The target is a DUF982 domain-containing protein from Rhizobium.

Target sequence: MLARTGKNGALEFIGTAEEALRKLRSNWPRPGPAFALAVESCQDVVRSWAPSYLARIAFEEAVREAGLHP

Starting antibody Fv, with each chain numbered sequentially: VH: QVQLQQPGAELVKPGASVKLSCKASGYTYTNYAMNWVKQRPGQGLEWIGNVVTFFRRTNYNEKFKNKATLTVDTSSSTAYMQLSSLTSDDSAFYYCVRTDRVGLQYWGQGTLVTVSA VL: EIVMTQAAPSVPVTPGESVSISCRSSKSLLDNDGYIALNWFLQRPGQSPQLLIYRVSNRASGVPDRFSGSGSETAFTLRTSRVEAEDVGVYYCMQQVEFPFTFGSGTKLELK

Computed backbone of the complex, before any changes:
Amino acid sequence: MLARTGKNGALEFIGTAEEALRKLRSNWPRPGPAFALAVESCQDVVRSWAPSYLARIAFEEAVREAGLHP
Amino acid sequence: QVQLQQPGAELVKPGASVKLSCKASGYTYTNYAMNWVKQRPGQGLEWIGNVVTFFRRTNYNEKFKNKATLTVDTSSSTAYMQLSSLTSDDSAFYYCVRTDRVGLQYWGQGTLVTVSA
Amino acid sequence: EIVMTQAAPSVPVTPGESVSISCRSSKSLLDNDGYIALNWFLQRPGQSPQLLIYRVSNRASGVPDRFSGSGSETAFTLRTSRVEAEDVGVYYCMQQVEFPFTFGSGTKLELK
Repeated sequence: MLARTGKNGALEFIGTAEEALRKLRSNWPRPGPAFALAVESCQDVVRSWAPSYLARIAFEEAVREAGLHP
Repeated sequence: QVQLQQPGAELVKPGASVKLSCKASGYTYTNYAMNWVKQRPGQGLEWIGNVVTFFRRTNYNEKFKNKATLTVDTSSSTAYMQLSSLTSDDSAFYYCVRTDRVGLQYWGQGTLVTVSA
Repeated sequence: EIVMTQAAPSVPVTPGESVSISCRSSKSLLDNDGYIALNWFLQRPGQSPQLLIYRVSNRASGVPDRFSGSGSETAFTLRTSRVEAEDVGVYYCMQQVEFPFTFGSGTKLELK
């Protein structure tokens, strides 16, 4: 997905749970309920414990929650 | 232990609507999806759609987009599927199936919907 | 939509025999995270389906070790050794990579 997670809010493509998790753990603006669930869900995918689509949806919502959507 | 409770049967008339329930109990993770699966007697399985319950996001199989409406009531841990404009082709077992850490691990016992004049 | 093909509608077996059930997908089931989201289910007569295998080769909790799965991005096999009476039923493969999720048509395992 595309998100404004780049330097100075530049758009980046984020295609994996591992990439998403690195962004979530890097000084995330406006952490909230979607952020918390995205961290947990992306961790679960990286650990081979959960379906990828659930983490993708949670990350999309965390991006929206933080105002980082395109 | 996670359990999904569904009513055993629903008898309905052609042209009517029915709302099927699926009540979850036991341990649950927050980020899960409730899926609905159709099976006509003696036939195979069709995925209708799901709801990702925390975000109330729905994903429909296009084949069922104008037939089924998926909702959730998180306060009662109950998912619902409403089937509209019922015909004999809608007579089937309907399963709720929860996806969380392992995937489609938890299946309800299914509701047999019979559409009869 | 990804088409899942189980070419054999039924497989007759004698108790104690080993059996393999095949499934093919019309598209690679490899996702962006490097997992292959192919699942196997057994539906015994009069019961709801039961998950046997997830992500090609992982047995679900409580599933006997005589069941195993293998495969590649588009071709998959479920094996069961020393078939028992409780193994009778219909076996379905399913992809969980992209919407709509799709099942194979099923392979019925029957005692001779």

All structures and binding changes described here are computational predictions, and none was confirmed by measurement.

The first mutant has aspartate in place of heavy-chain Gly103, a CDR-H3 residue that only grazes target Pro51. Predicted binding is stronger, and this becomes the running best. The aspartate also makes little contact, and light-chain Gln96 leaves target Tyr53, so these contacts do not explain the gain.

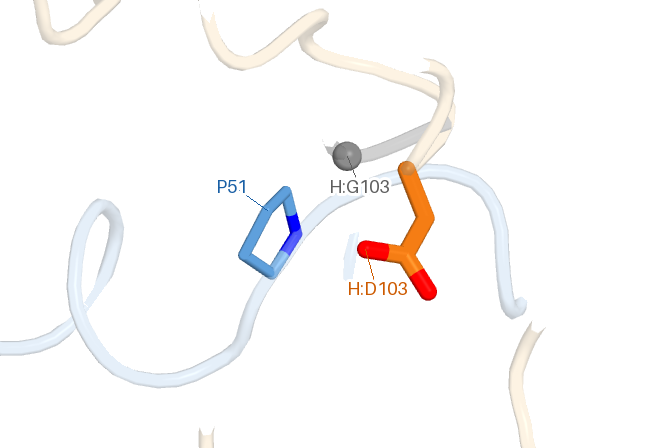
Aspartate in place of heavy-chain Gly103 near target Pro51, with the old side chain gray, the new one orange and target residues blue. Each close-up shows one of several predicted models, with close polar atoms joined by dashes; only those that persist from model to model count as bonds in the text.

The next mutant combines tyrosine in place of heavy-chain Ala33, which rests against target Tyr53, with isoleucine in place of heavy-chain Asp100, which skims Pro51. It is predicted to bind more weakly. The tyrosine reaches target Tyr53, Leu54 and Ile57, while the isoleucine makes little contact. Heavy-chain Asn31 loses both hydrogen bonds and Val52 leaves target Leu54, suggesting crowding, although neither mutation is isolated.

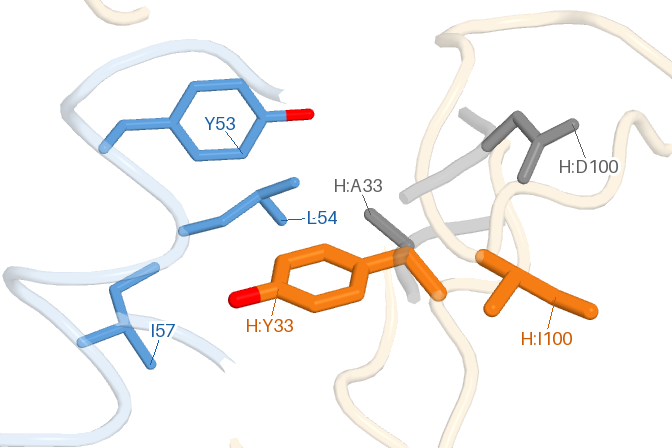
Tyrosine in place of heavy-chain Ala33 and isoleucine in place of Asp100, with target Tyr53, Leu54 and Ile57.

Asparagine in place of heavy-chain Tyr32 alters a CDR-H1 residue in marginal contact with target Leu54. The mutation is computed to be favorable and joins Asp103 in the running best. Contact remains marginal, so any benefit is probably indirect.

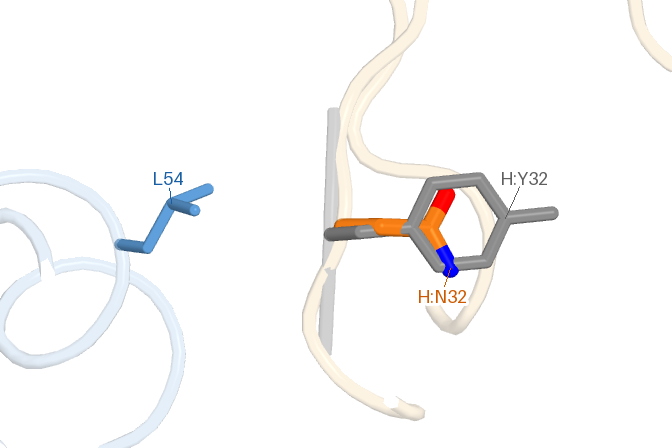
Asparagine in place of heavy-chain Tyr32, with target Leu54.

Heavy-chain Asn31 lies against target Leu37 and Leu54, hydrogen bonding to Ser41 and the Leu54 backbone. Leucine in its place is predicted to be neutral and is not kept. It contacts target Leu54 and Ala58, and this nonpolar packing may offset the lost hydrogen bonds.

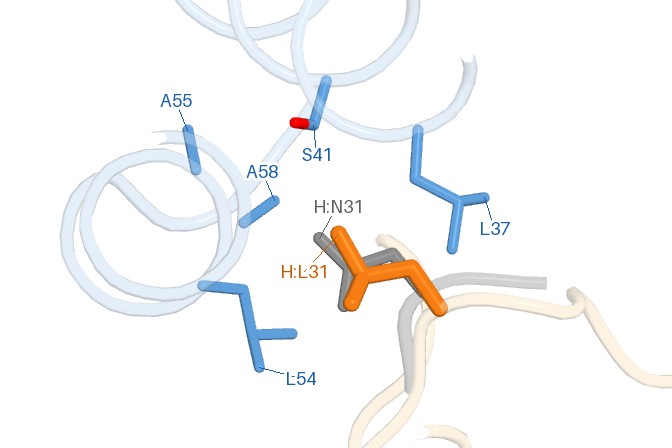
Leucine in place of heavy-chain Asn31, with target Leu37, Ser41, Leu54 and Ala58.

Methionine in place of heavy-chain Phe55 removes a CDR-H2 ring that covers target Ala34, Leu37, Ala58 and Glu61. Predicted binding is much weaker. Of these contacts, only Ala34 and Glu61 remain, suggesting that a flexible chain cannot fill this largely nonpolar helical surface as the ring does.

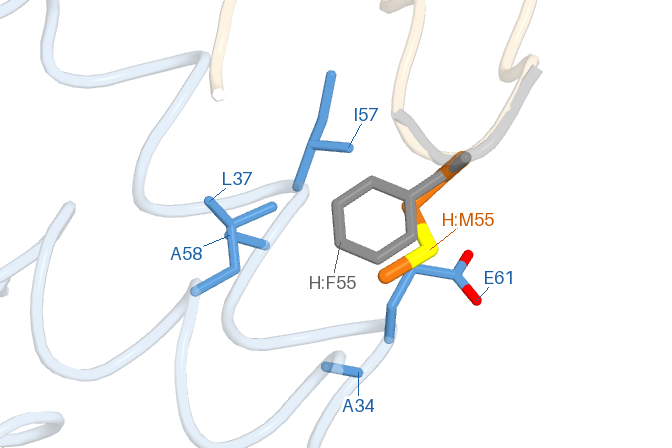
Methionine in place of heavy-chain Phe55, with target Ala34, Leu37, Ala58 and Glu61.

Isoleucine in place of heavy-chain Thr30, which contacts target Leu37, is paired with tyrosine in place of heavy-chain Arg101, which forms a salt bridge with Asp44. This mutant is expected to be a weaker binder. The isoleucine only brushes target Leu37 and Glu40, and the tyrosine meets Asp44 without a complementary charge. Either loss could be responsible.

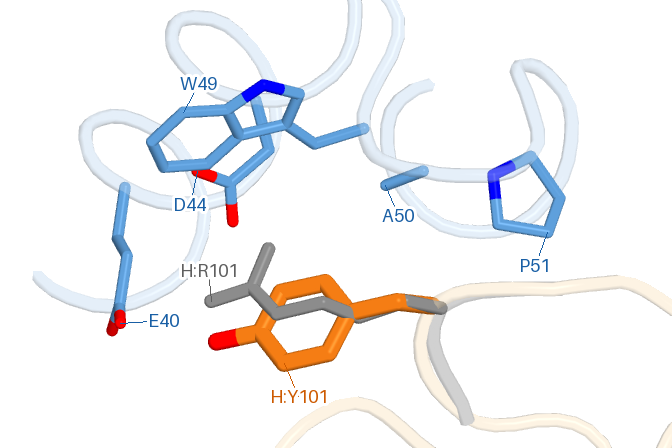
Tyrosine in place of heavy-chain Arg101, with target Glu40, Asp44 and Trp49.

Glutamine in place of heavy-chain Asn31 lengthens the amide that bonds to target Ser41 and the Leu54 backbone. The mutation is predicted to be deleterious. Glutamine keeps the packing and the backbone bond but loses Ser41, apparently without the compensation that leucine finds at target Ala58.

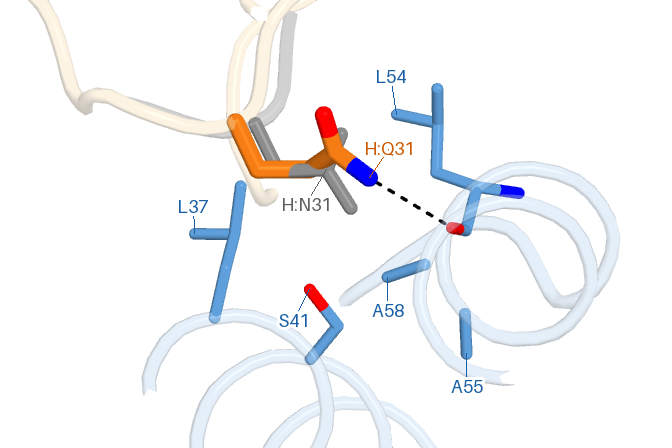
Glutamine in place of heavy-chain Asn31, with target Leu37, Ser41 and Leu54.

In the running best, heavy-chain Asp103 now sits against target Pro51 and hydrogen bonds to Tyr53, while light-chain Asn32 bonds to the target Gly15 backbone. With tyrosine in place of Asp103 and valine in place of Asn32, predicted binding is weaker. The tyrosine retains Pro51, but both hydrogen bonds disappear, and the cost cannot be assigned to either mutation alone.

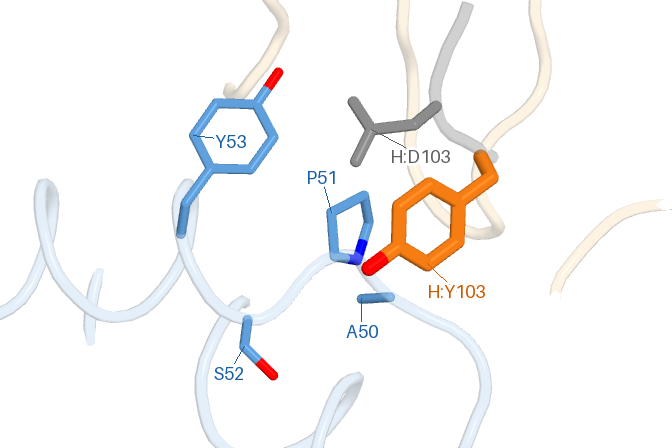
Tyrosine in place of heavy-chain Asp103, with target Pro51 and Tyr53.

Alanine in place of light-chain Phe99 removes a CDR-L3 ring lying against target Tyr53. Predicted binding is essentially unchanged. Alanine makes no persistent contact, so the ring seems dispensable, perhaps because light-chain Phe101 also meets this tyrosine. The running best retains Phe99.

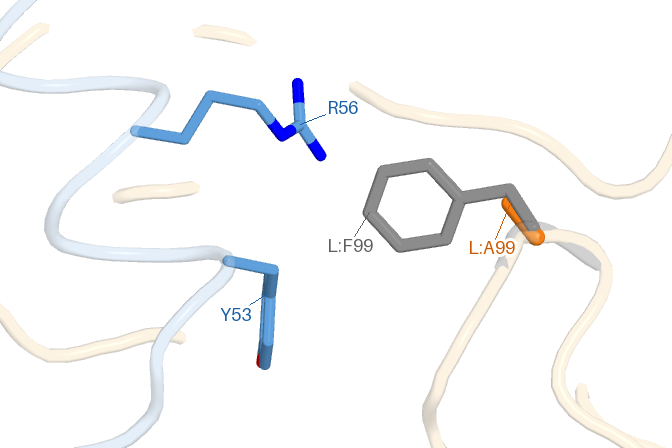
Alanine in place of light-chain Phe99, with target Tyr53 and Arg56.

Serine in place of light-chain Asn32 shortens the CDR-L1 residue bonded to the target Gly15 backbone. The mutation is predicted to be neutral and is not carried forward. Serine makes the same bond, so a smaller polar group appears adequate.

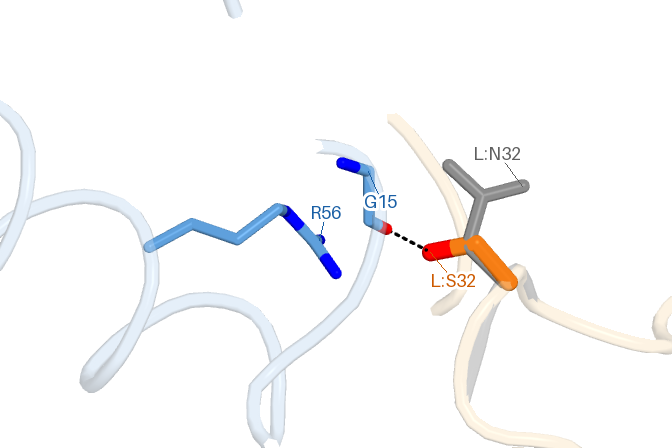
Serine in place of light-chain Asn32, with target Gly15 and Arg56.

Heavy-chain Phe54 spans target Pro33 and Leu37. With isoleucine in its place, the mutant is predicted to bind more weakly. Isoleucine reaches only Leu37, and neighboring heavy-chain Phe55 loses target Ala34. The patch probably needs the breadth of a ring as well as hydrophobicity.

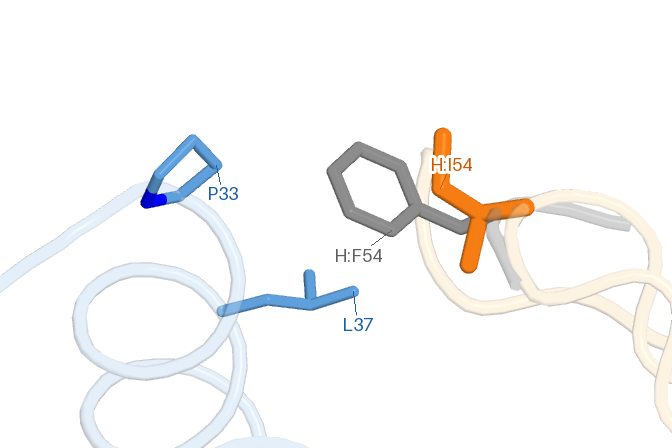
Isoleucine in place of heavy-chain Phe54, with target Pro33 and Leu37.

Tryptophan in place of heavy-chain Asp103 brings a large ring to the position touching target Pro51 and bonded to Tyr53. It is computed to be unfavorable. The Pro51 contact survives and heavy-chain Arg101 gains a salt bridge with target Glu40, but these apparently do not make up for losing the carboxylate and its hydrogen bond.

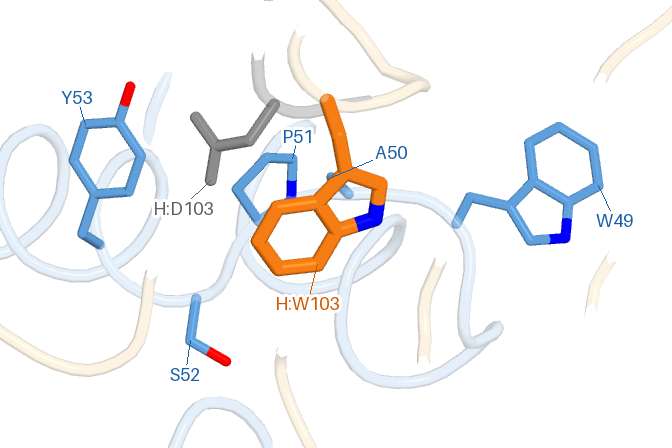
Tryptophan in place of heavy-chain Asp103, with target Trp49, Pro51 and Tyr53.

Leucine in place of heavy-chain Asn50 changes a CDR-H2 residue that scarcely reaches target Tyr53. Predicted binding is about the same, and the running best stands. Leucine does settle against Tyr53, but further packing around this ring seems to add little.

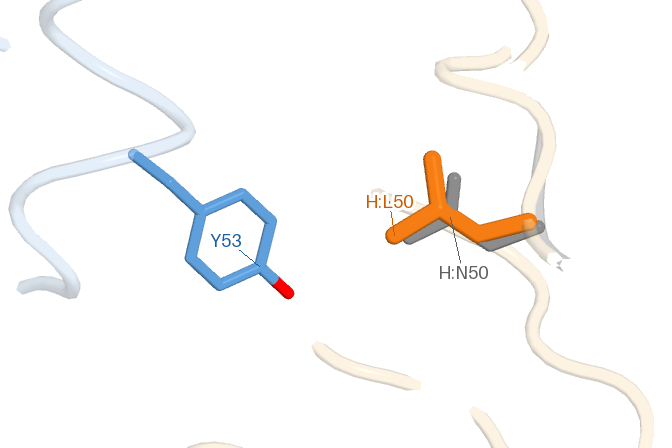
Leucine in place of heavy-chain Asn50, with target Tyr53.

Asparagine in place of heavy-chain Asp103 preserves the shape but removes the charge beside target Pro51 and Tyr53. The mutant is expected to be a weaker binder. Both the packing and the hydrogen bond persist, so contacts alone do not explain this. Since glycine and tryptophan also fare worse than aspartate, the charge itself may matter.

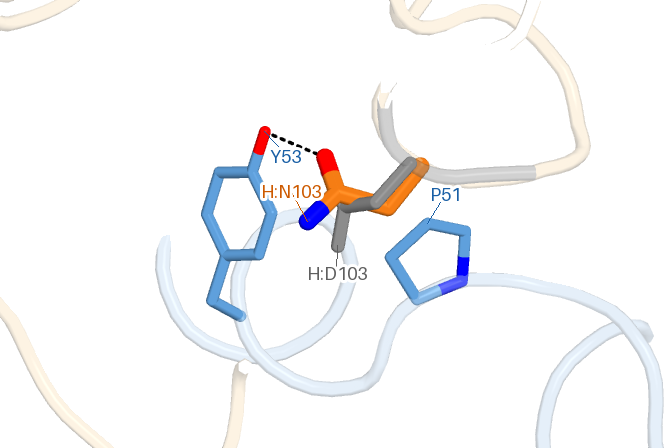
Asparagine in place of heavy-chain Asp103, with target Pro51 and Tyr53.

Light-chain Asp33, in CDR-L1, touches target Val45 and hydrogen bonds to Ser52 and the Ala17 backbone. Glutamate in its place is predicted to be deleterious. It adds packing with target Thr16 and Ala17 and keeps the backbone bond, but loses Ser52, while light-chain Asn32 loses its bond to Gly15. The extra methylene likely disturbs a closely spaced polar network.

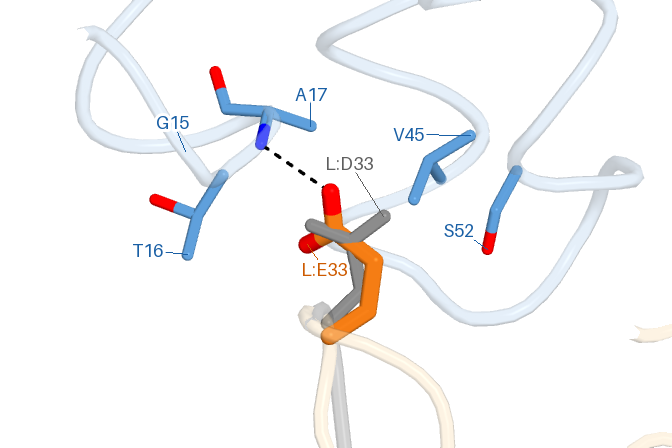
Glutamate in place of light-chain Asp33, with target Gly15, Thr16, Ala17, Val45 and Ser52.

Glutamine in place of light-chain Asn32 extends the side chain bonded to the target Gly15 backbone. The mutation is predicted to be neutral and is not retained. Glutamine rests against Gly15 without the hydrogen bond, which suggests that this bond is not essential.

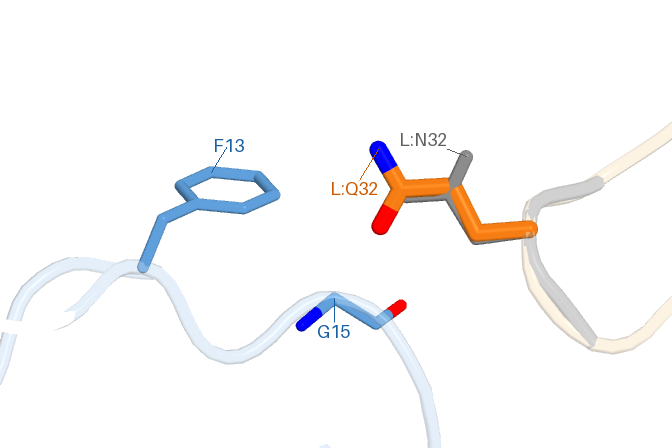
Glutamine in place of light-chain Asn32, with target Phe13 and Gly15.

Leucine in place of heavy-chain Asn31, the hydrogen-bond partner of target Ser41 and Leu54, is now combined with valine in place of heavy-chain Thr99, which lightly touches Pro51, Tyr53 and Leu54. The mutant is predicted to bind more tightly, and both mutations enter the running best. Leucine again meets target Leu54 and Ala58, while valine remains peripheral. Heavy-chain Arg101 trades its Asp44 salt bridge for packing against target Trp49, heavy-chain Val102 and Ala33 gain Pro51 and Tyr53 respectively, and light-chain Tyr35 loses its bond to the Ser48 side chain. Because leucine alone is neutral, the gain probably comes from valine or the pairing, perhaps through a reseated CDR-H3.

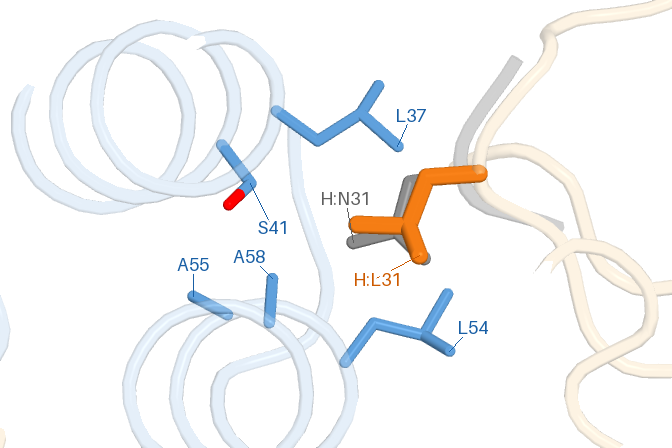
Leucine in place of heavy-chain Asn31, with target Leu37, Ser41, Leu54 and Ala58.

Arginine in place of heavy-chain Phe55 introduces a charge over target Ala34, Leu37, Ala58 and Glu61. Predicted binding is weaker. Arginine keeps Glu61 and forms a salt bridge with target Glu65, but abandons the three nonpolar residues. As with methionine, the lost ring packing is the likely cost.

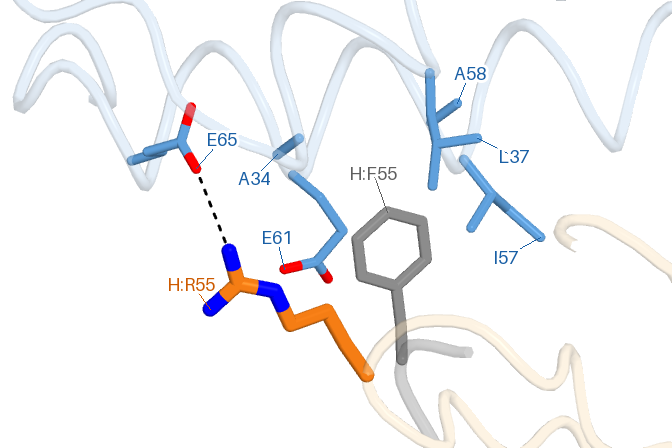
Arginine in place of heavy-chain Phe55, with target Ala34, Leu37, Ala58, Glu61 and Glu65.

The best design overall carries heavy-chain Leu31, Asn32, Val99 and Asp103 with an unchanged light chain. It has a confidently modeled interface and is expected to be a much stronger binder than the starting antibody.

Final sequence: VH: QVQLQQPGAELVKPGASVKLSCKASGYTYTLNAMNWVKQRPGQGLEWIGNVVTFFRRTNYNEKFKNKATLTVDTSSSTAYMQLSSLTSDDSAFYYCVRVDRVDLQYWGQGTLVTVSA VL: EIVMTQAAPSVPVTPGESVSISCRSSKSLLDNDGYIALNWFLQRPGQSPQLLIYRVSNRASGVPDRFSGSGSETAFTLRTSRVEAEDVGVYYCMQQVEFPFTFGSGTKLELK

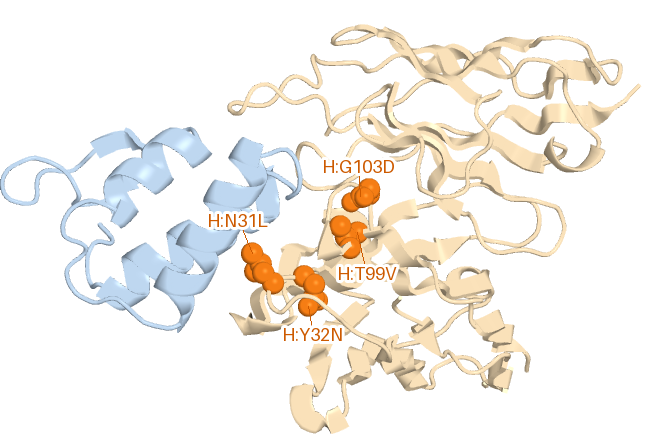
The final complex, with the target pale blue, the binder pale orange and side chains that differ from the start shown as orange spheres.

The predictions favor aromatic rings at heavy-chain positions 54 and 55, covering target Pro33, Ala34, Leu37 and Ala58, and a short carboxylate at light-chain position 33, bridging Ser52 and the Ala17 backbone. They also favor heavy-chain Asn32, the Leu31 and Val99 pair, and Asp103, although that aspartate has no steady target contact in the final model. Heavy-chain Arg57 pairs with target Glu60 and Glu61, and light-chain Tyr35 and Arg55 bond to the target backbone between Val45 and Ala50, but none of these three is tested by mutation. Light-chain positions 32 and 99 and heavy-chain position 50 appear tolerant. The changes to avoid are replacing either CDR-H2 ring with a nonaromatic chain, lengthening light-chain Asp33, placing glutamine at heavy-chain position 31, and removing the charge at heavy-chain position 103.